# Fitting a nanobody to a ComF family protein

The surface this nanobody covers is a patchwork of loops, short stretches of strand and the edges of helices on a ComF family protein from Sporomusaceae. It offers hydrophobic side chains to pack against, some charged ones, and backbone groups that can form hydrogen bonds.

The target, which may be one domain of the protein: MLGTLVKACLDLVYPPKCPGCGKAVAEHGQWCPLCLGPVLSLKALSPALHRLKHLAGCFIVCQYSGAVRHLLQDIKFHGEDNKQAALAWLLTQAAGTVRFAGIDAVVPVPLHPKRRRERGYNQTELLFSSWSRKQGFLWLPDVLIRERETLPQWELPSNERRKNIRGAFRVQKSNLIQGKRILLVDDIFTTGATMDECAKTLLAVGAEKVEGLALASSSRG

The starting nanobody, a VHH of 125 residues: DVQLVESGGGLVQPGGSLRLSCAASGRTFSTPFMGWFRQAPGKAREFVVAIFNNGSTQDAVSLEGRFTISRDNAKNTVYLQINSLRPEDTAVYYCASIPEVVFSEFWSYKYWQYWGQGTLVTVSS

The two are predicted to dock like this:
């Protein structure tokens, strides 16, 4: 009773607002139609232009700018439910537009060990786990392991990122990967070095094909 | 089945502009990907630009943003606006559609299912 009354009062003071423009929306985490169109910037990144040797391609949902960039930067633990919901909602809208036919399982890129220690969780897992299960995909969060502590990719120029991440990953439970078409997911695509090395590792244990999906990209197509 | 009919090709001067149209019939305009390819004499068919059913677009980076796709769902038509035309843009331009795709196949013309007959664009030197 008291919690319900407090929630009702908070909603009157803090009504659900669009993350893009601040206009009222029906539920926390929803985007208004006017902001959704420009934010939902679907792209298929060219493997050749991004020097992807193993990843078959990468589908991008949003530009890494504006409200999306701020939401991705501001993720906190329990106080970030609306922010995670807003980003996850964009994934749901993308799934209504592009079919992921033939995918057997979804595997998240492991978080850099420094970030994992600081945060206590992998935001990629939080963003993609519920979506993957709702799509009917097998969700495999424990298969791809980051074995080597490397410099953070964002601290390096693009030309050094591939050397930094080389050999950093291992597959455990490889029987879950063999013969499968894998959707490799990450929150942000930059040069693709991390995702391409993950794809190499998955292919080495017998994945049939590895395709990428990222929520946002700082790269042009 | 889907039928695609291109129009709007012709002779233009370098630096000029041209707008191509692609009228779709036989299926709803709900296919996820509509796009334009081109084939210059003696060359392979190459990707130019595509548009998703939600209006998002993807172009070939090598074309430097000179090619813009748009769609009119009420007319079941996609358009290709070509600006700052160059002699190397001389080609037959094809409208294409793929109703269901594994997105890694997007760039290869071999995986696109429906094709128009093409419309010739000639840029005089």
């Amino acid at each position: 009773m008291l919690g319900t009354l407090v929630k009702a009062c908070l909603d009157l003071v803090y009504p659900p607002k669009c993350p893009g423009c601040g206009k009222a929306v029906a539920e926390h985490g929803q985007w208004c139609p006017l902001c959704l169109g420009p934010v939902l910037s679907l792209k298929a990144l060219s493997p050749a232009l991004h020097r992807l040797k193993h990843l078959a391609g990468c589908f991008i949902v949003c530009q890494y700018s504006g409200a999306v960039r701020h939401l991705l930067q501001d993720i906190k633990f329990h106080g970030e439910d609306n922010k995670q919901a807003a980003l996850a909602w964009l994934l749901t809208q993308a799934a209504g537009t592009v079919r992921f036919a033939g995918i057997d399982a979804v595997v998240p890129v492991p978080l850099h060990p420094k970030r994992r220690r600081e945060r206590g969780y992998n935001q990629t897992e939080l963003l993609f786990s519920s979506w993957s299960r709702k799509q009917g995909f097998l969700w495999l969060p424990d298969v791809l392991i980051r074995e080597r502590e490397t410099l953070p990719q964002w601290e390096l120029p693009s030309n050094e990122r591939r050397k930094n991440i080389r050999g950093a990953f291992r597959v455990q439970k490889s029987n879950l990967i063999q013969g499968k078409r894998i959707l490799l997911v990450d929150d942000i695509f930059t040069t693709g070095a991390t995702m391409d090395e993950c794809a190499k590792t998955l292919l080495a244990v017998g994945a049939e094909k590895v395709e990428g999906l990222a929520l946002a990209s700082s790269s042009r197509g | 089945d889907v039928q695609l009919v291109e129009s709007g090709g012709g002779l233009v001067q370098p630096g000029g502009s041209l707008r191509l149209s692609c009228a779709a019939s036989g299926r709803t305009f709900s296919t996820p990907f509509m796009g334009w390819f081109r084939q210059a004499p003696g060359k392979a068919r190459e990707f130019v630009v595509a548009i998703f059913n939600n209006g998002s677009t993807q172009d070939a980076v090598s074309l430097e943003g000179r090619f813009t796709i748009s769609r009119d769902n009420a007319k079941n038509t996609v358009y290709l606006q070509i600006n700052s035309l160059r002699p190397e843009d001389t080609a037959v331009y094809y409208c294409a559609s793929i109703p269901e795709v594994v997105f890694s196949e997007f760039w290869s013309y071999k995986y696109w299912q429906y094709w128009g007959q093409g419309t010739l664009v000639t840029v005089s030197s």

Residues are numbered sequentially along each chain, without an antibody numbering scheme. Every structure and outcome here is computed, and none is measured in an assay. Each trial is made on the current lead, the best design so far, and compared with it.

## Trial 1: S56F

Problem: The starting design has no reliable modelled position on the target, so binder S56, in CDR2, has no known contacts. What does S56F do by exchanging a small hydroxyl for an aromatic ring?

Solution: Computed binding goes down, and the starting design remains the current lead. The variant cannot be placed reliably either, so there are no contacts to explain the drop.

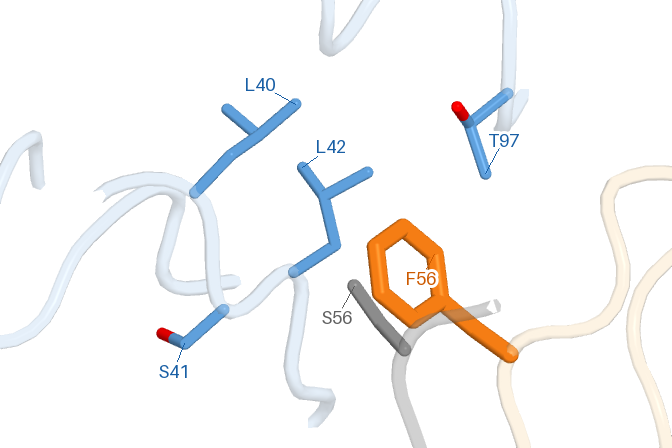
S56F is shown near target L40, S41, L42 and T97, with the old side chain gray, the new one orange and the target's residues blue. Here and below, any dashes link polar atoms that lie close in one sampled model; the text follows the consensus of the predictions, so the two can differ.

## Trial 2: F103V

Problem: Binder F103, in CDR3, likewise has no contacts we can trust. How does the design respond to F103V, which makes this side chain smaller but keeps it hydrophobic?

Solution: The modelled interaction gets stronger, and F103V is carried forward. The nanobody now has a defined position. V103 nestles against target G57, C58, F59, F100 and E211, and its backbone hydrogen-bonds to E211. A compact side chain probably fits this largely hydrophobic spot better than a ring does, letting the backbone draw close.

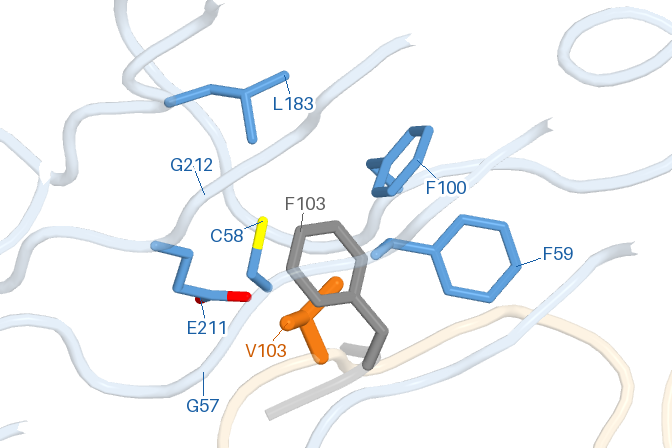
F103V is shown with target G57, C58, F59, F100, L183, E211 and G212.

## Trial 3: S56V

Problem: In the current lead, binder S56 hydrogen-bonds to the backbone of target L40 and L42 and rests against L42. What follows when S56V puts a branched hydrocarbon there?

Solution: This variant is expected to be a much weaker binder and is set aside. It no longer settles convincingly on the target. Valine has no hydroxyl, so a plausible reading is that this particular design relies on serine's hydrogen bonds to steady CDR2.

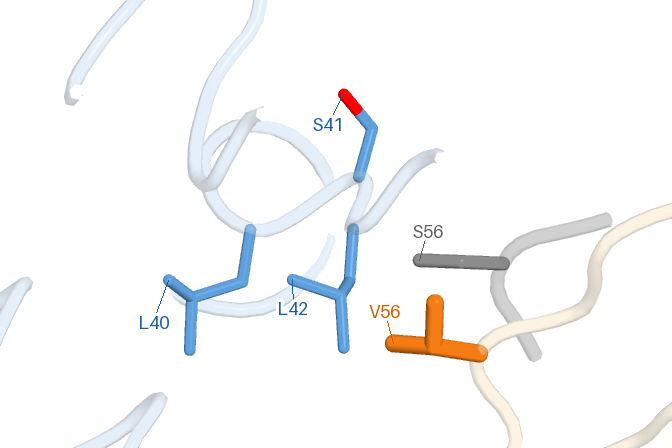
S56V is shown beside target L40, S41 and L42.

## Trial 4: S56H

Problem: Binder S56 still has its hydrogen bonds to the backbone of target L40 and L42. How does S56H compare, with a larger side chain that can also hydrogen-bond?

Solution: The modelled interaction gets weaker, so serine stays. H56 lies against target L40 and L42 and keeps the bond to L40, but loses the one to L42. The ring seems to reproduce only part of serine's geometry.

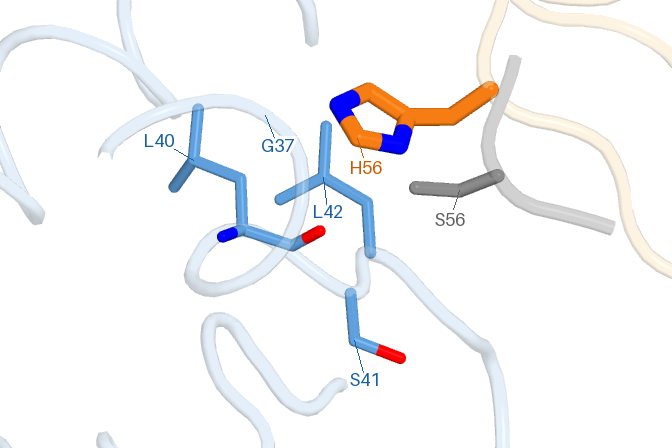
S56H is shown with target G37, L40, S41 and L42.

## Trial 5: E100Q

Problem: Binder E100, in CDR3, leans on target R99. What happens when E100Q removes the negative charge and keeps roughly the same shape?

Solution: Computed binding is about unchanged, and the current lead stands. Q100 also leans on target R99, while binder F52 picks up a contact with target T97. The charge apparently contributes little in this design.

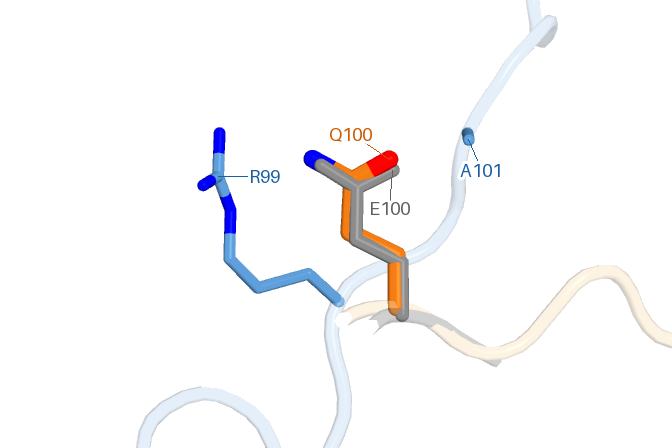
E100Q is shown next to target R99 and A101.

## Trial 6: F52L/N54G/S56A

Problem: In CDR2, binder F52 presses on target L42, F59 and V98. Binder N54 hydrogen-bonds to the backbone of target L40, and binder S56 to that of L40 and L42. What is the effect of shrinking all three with F52L/N54G/S56A?

Solution: A weaker binder is expected, with no dependable placement, and the substitutions are dropped. Removing an aromatic ring and two hydrogen-bonding side chains probably loosens the loop, though we cannot say which loss matters most.

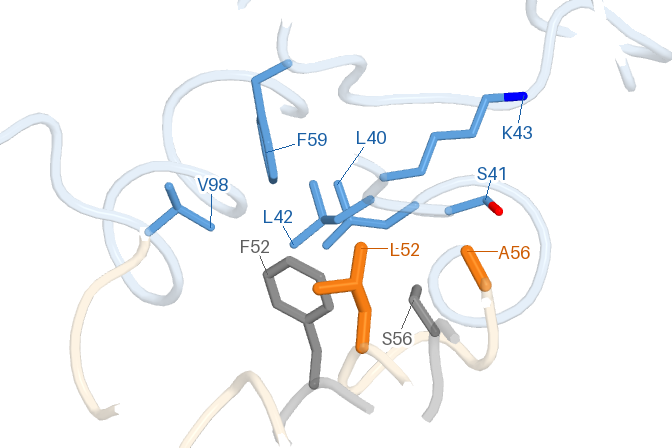
F52L and S56A are shown with target L40, S41, L42, K43, F59 and V98.

## Trial 7: T57S

Problem: Binder T57, in CDR2, only grazes target L42 and K43. What does T57S change by removing its methyl group?

Solution: The modelled interaction holds about level, and threonine is retained. S57 makes no lasting contact with the target, which suggests that the methyl adds little.

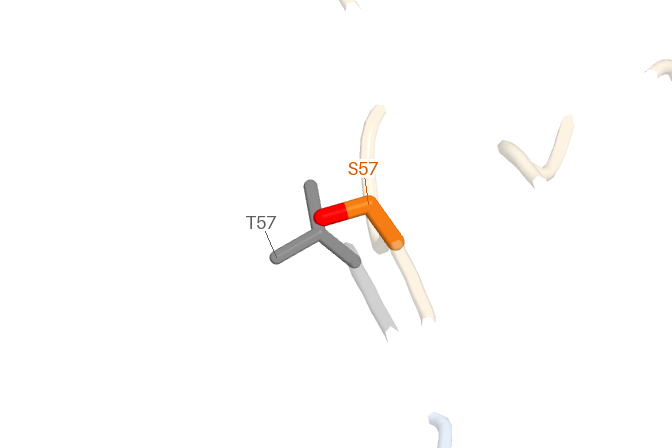
T57S is shown with no target residue close enough to be drawn.

## Trial 8: S56V/I98T/P99G

Problem: Binder S56 hydrogen-bonds to the backbone of target L40 and L42, while binder I98 and P99, in CDR3, have no consistent target contacts. How does S56V/I98T/P99G fare?

Solution: Computed binding goes up sharply, and all three substitutions join F103V in the current lead. V56 now sits against target S41 and K43. T98 still has no regular partner, but G99 forms a backbone-to-backbone hydrogen bond with target R99.

Contacts shift elsewhere too. In CDR1, binder P32 reaches target V98, and binder F33 reaches L42 and F59. Binder F52 leaves target F59 and V98, and binder E105 loses its salt bridge to target K209.

Glycine is flexible and has the backbone NH that proline lacks, so it may let CDR3 pair with the target and reseat the nanobody. That is an inference, since the substitutions arrive together. S56V alone is strongly unfavorable in trial 3, so its effect appears to depend on the rest of the binder.

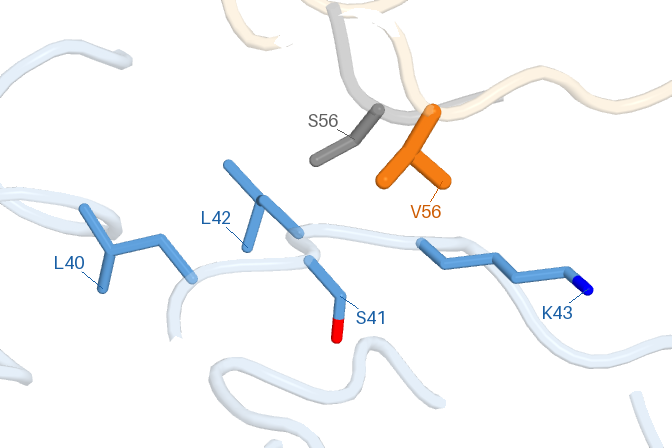
S56V is shown with target L40, S41, L42 and K43.

## Trial 9: F33Y/V56S/E100G

Problem: Binder F33 contacts target L42 and F59, and binder V56 contacts S41 and K43. Binder E100 lies along target R99 and A101, here with a salt bridge to R99. Where does F33Y/V56S/E100G take the design?

Solution: The modelled interaction gets much weaker, and the current lead is kept. Y33 only brushes target F59, and G100 hardly reaches target R99. S56 regains a hydrogen bond to the backbone of target L40 and touches L42.

Binder G99 loses its backbone bond, and binder P32 and V101 lose packing contacts. Binder F52 gains target F59 and T97, and binder V103 a backbone bond to target E211, evidently without compensating. A hydroxyl in a hydrophobic patch or a looser CDR3 could be responsible, but the trial does not separate the causes.

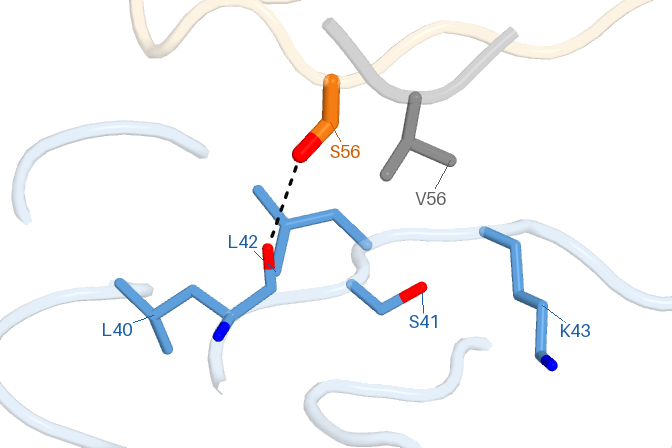
V56S is shown with target L40, S41, L42 and K43.

## Trial 10: V102T

Problem: Binder V102, in CDR3, rests on target A101. What comes of V102T, which keeps the branched shape but swaps a methyl for a hydroxyl?

Solution: Computed binding falls steeply, the placement becomes uncertain, and valine stays. Because the shapes are so similar, polarity is the likely cause: a hydroxyl is costly to bury without a partner. The modest contact with target A101 does not by itself explain so large an effect.

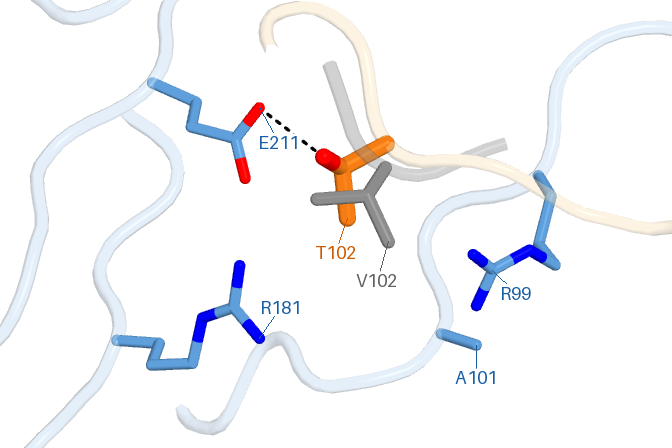
V102T is shown with target R99, A101, R181 and E211.

## Trial 11: F52R

Problem: Binder F52 now sits against target L42. How does the interface respond when F52R brings in a long, positively charged side chain?

Solution: The variant is expected to be a far weaker binder and is discarded. It finds no trustworthy position on the target. Leucine offers nothing to balance a charge, so arginine is probably a poor replacement for the ring.

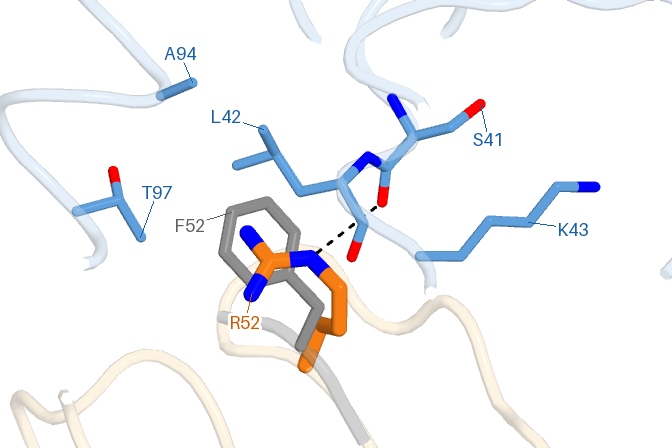
F52R is shown with target S41, L42, K43, A94 and T97.

## Trial 12: F52L/V56I/V103W

Problem: Binder F52 touches target L42, binder V56 touches S41 and K43, and binder V103 sits among G57, C58, F59, F100 and E211. What does F52L/V56I/V103W do by resizing all three while keeping them hydrophobic?

Solution: The modelled interaction weakens greatly, no reliable placement remains, and none of the substitutions is kept. Tryptophan may crowd the spot where valine is preferred to phenylalanine, but either CDR2 substitution could also contribute.

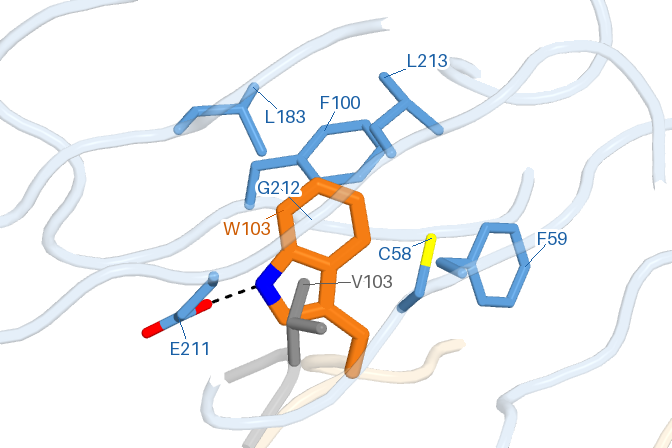
V103W is shown with target C58, F59, F100, L183, E211, G212 and L213.

## Trial 13: W107F

Problem: Binder W107, in CDR3, contacts target A44. What happens when W107F trades its double ring for a single one?

Solution: A stronger binder is expected, and W107F enters the current lead. F107 keeps target A44 and also meets L45, S46 and P47. The smaller ring probably lies more snugly along this stretch of the target.

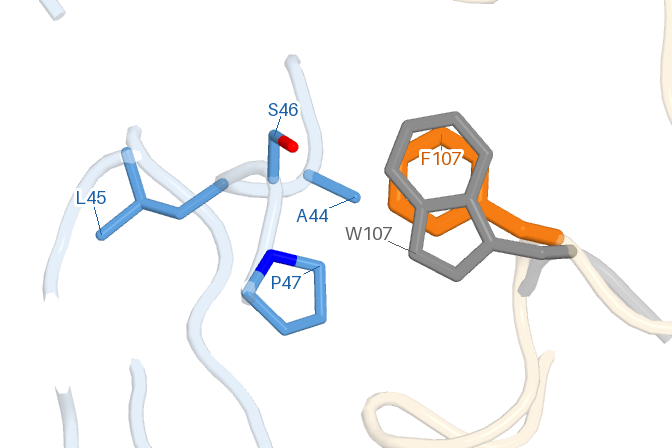
W107F is shown with target A44, L45, S46 and P47.

## Trial 14: G99P/E100L/V103L

Problem: Binder G99 pairs with the backbone of target R99, and binder E100 lies against target R99 and A101. Binder V103 contacts target G57, C58, F59, F100 and E211. What is the result of G99P/E100L/V103L?

Solution: Computed binding goes down substantially, so the current lead is unchanged. P99 loses the backbone bond and scarcely touches target R99, while L100 keeps glutamate's neighbors. L103 gives up target G57 and C58 and reaches L183. Binder N54 also loses its bond to target L40, and binder F107 its contact with S46. Proline's missing NH and leucine's extra length at 103 are both plausible causes, but neither is tested alone.

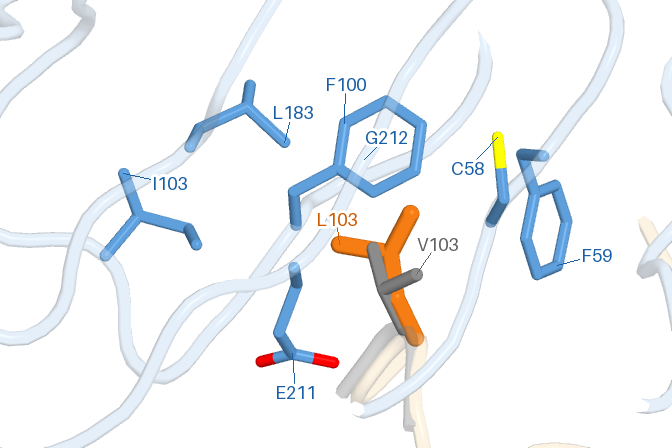
V103L is shown with target C58, F59, F100, I103, L183, E211 and G212.

## What this target wants

The best design overall comes from trial 13 and carries S56V/I98T/P99G/F103V/W107F. It has a confidently modelled interface and is expected to be a much stronger binder than the starting design.

Its sequence: DVQLVESGGGLVQPGGSLRLSCAASGRTFSTPFMGWFRQAPGKAREFVVAIFNNGVTQDAVSLEGRFTISRDNAKNTVYLQINSLRPEDTAVYYCASTGEVVVSEFFSYKYWQYWGQGTLVTVSS

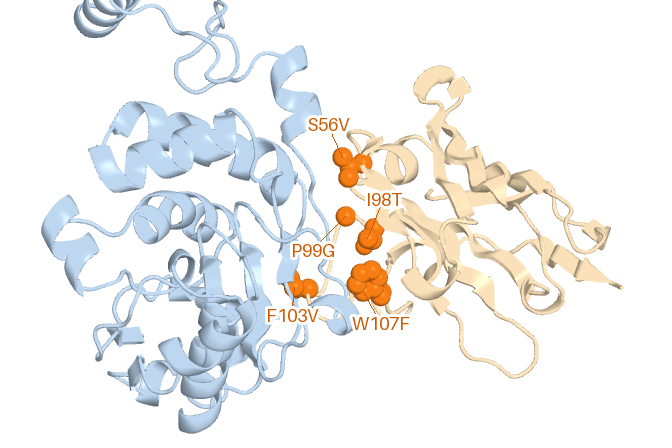
The whole final complex is shown with the target pale blue, the binder pale orange and the side chains that differ from the start as orange spheres.

The predictions favor a CDR3 that combines backbone pairing with well-sized hydrophobic side chains. Binder G99 and V101 hydrogen-bond to the target backbone at R99 and, for V101, also A101. Binder S104 adds hydrogen bonds to target K209 and E211. Single substitutions support valine at binder 102, valine at 103 beside target F59 and F100, and phenylalanine at 107 along target A44 to P47.

Around this core, the models favor nonpolar cover for target L42, F59 and V98, supplied by binder P32, F33 and F52. Binder N54 and Q58 hydrogen-bond to the backbone of target L40 and A44. Binder 56 depends on context: serine is preferred with the original I98 and P99, while valine appears in the best design alongside T98 and G99.

The predictions argue against arginine at binder 52, a hydroxyl at 102 and a bulky ring at 103. Proline at binder 99 and tyrosine at 33 are also suspect, although that evidence comes only from combined substitutions.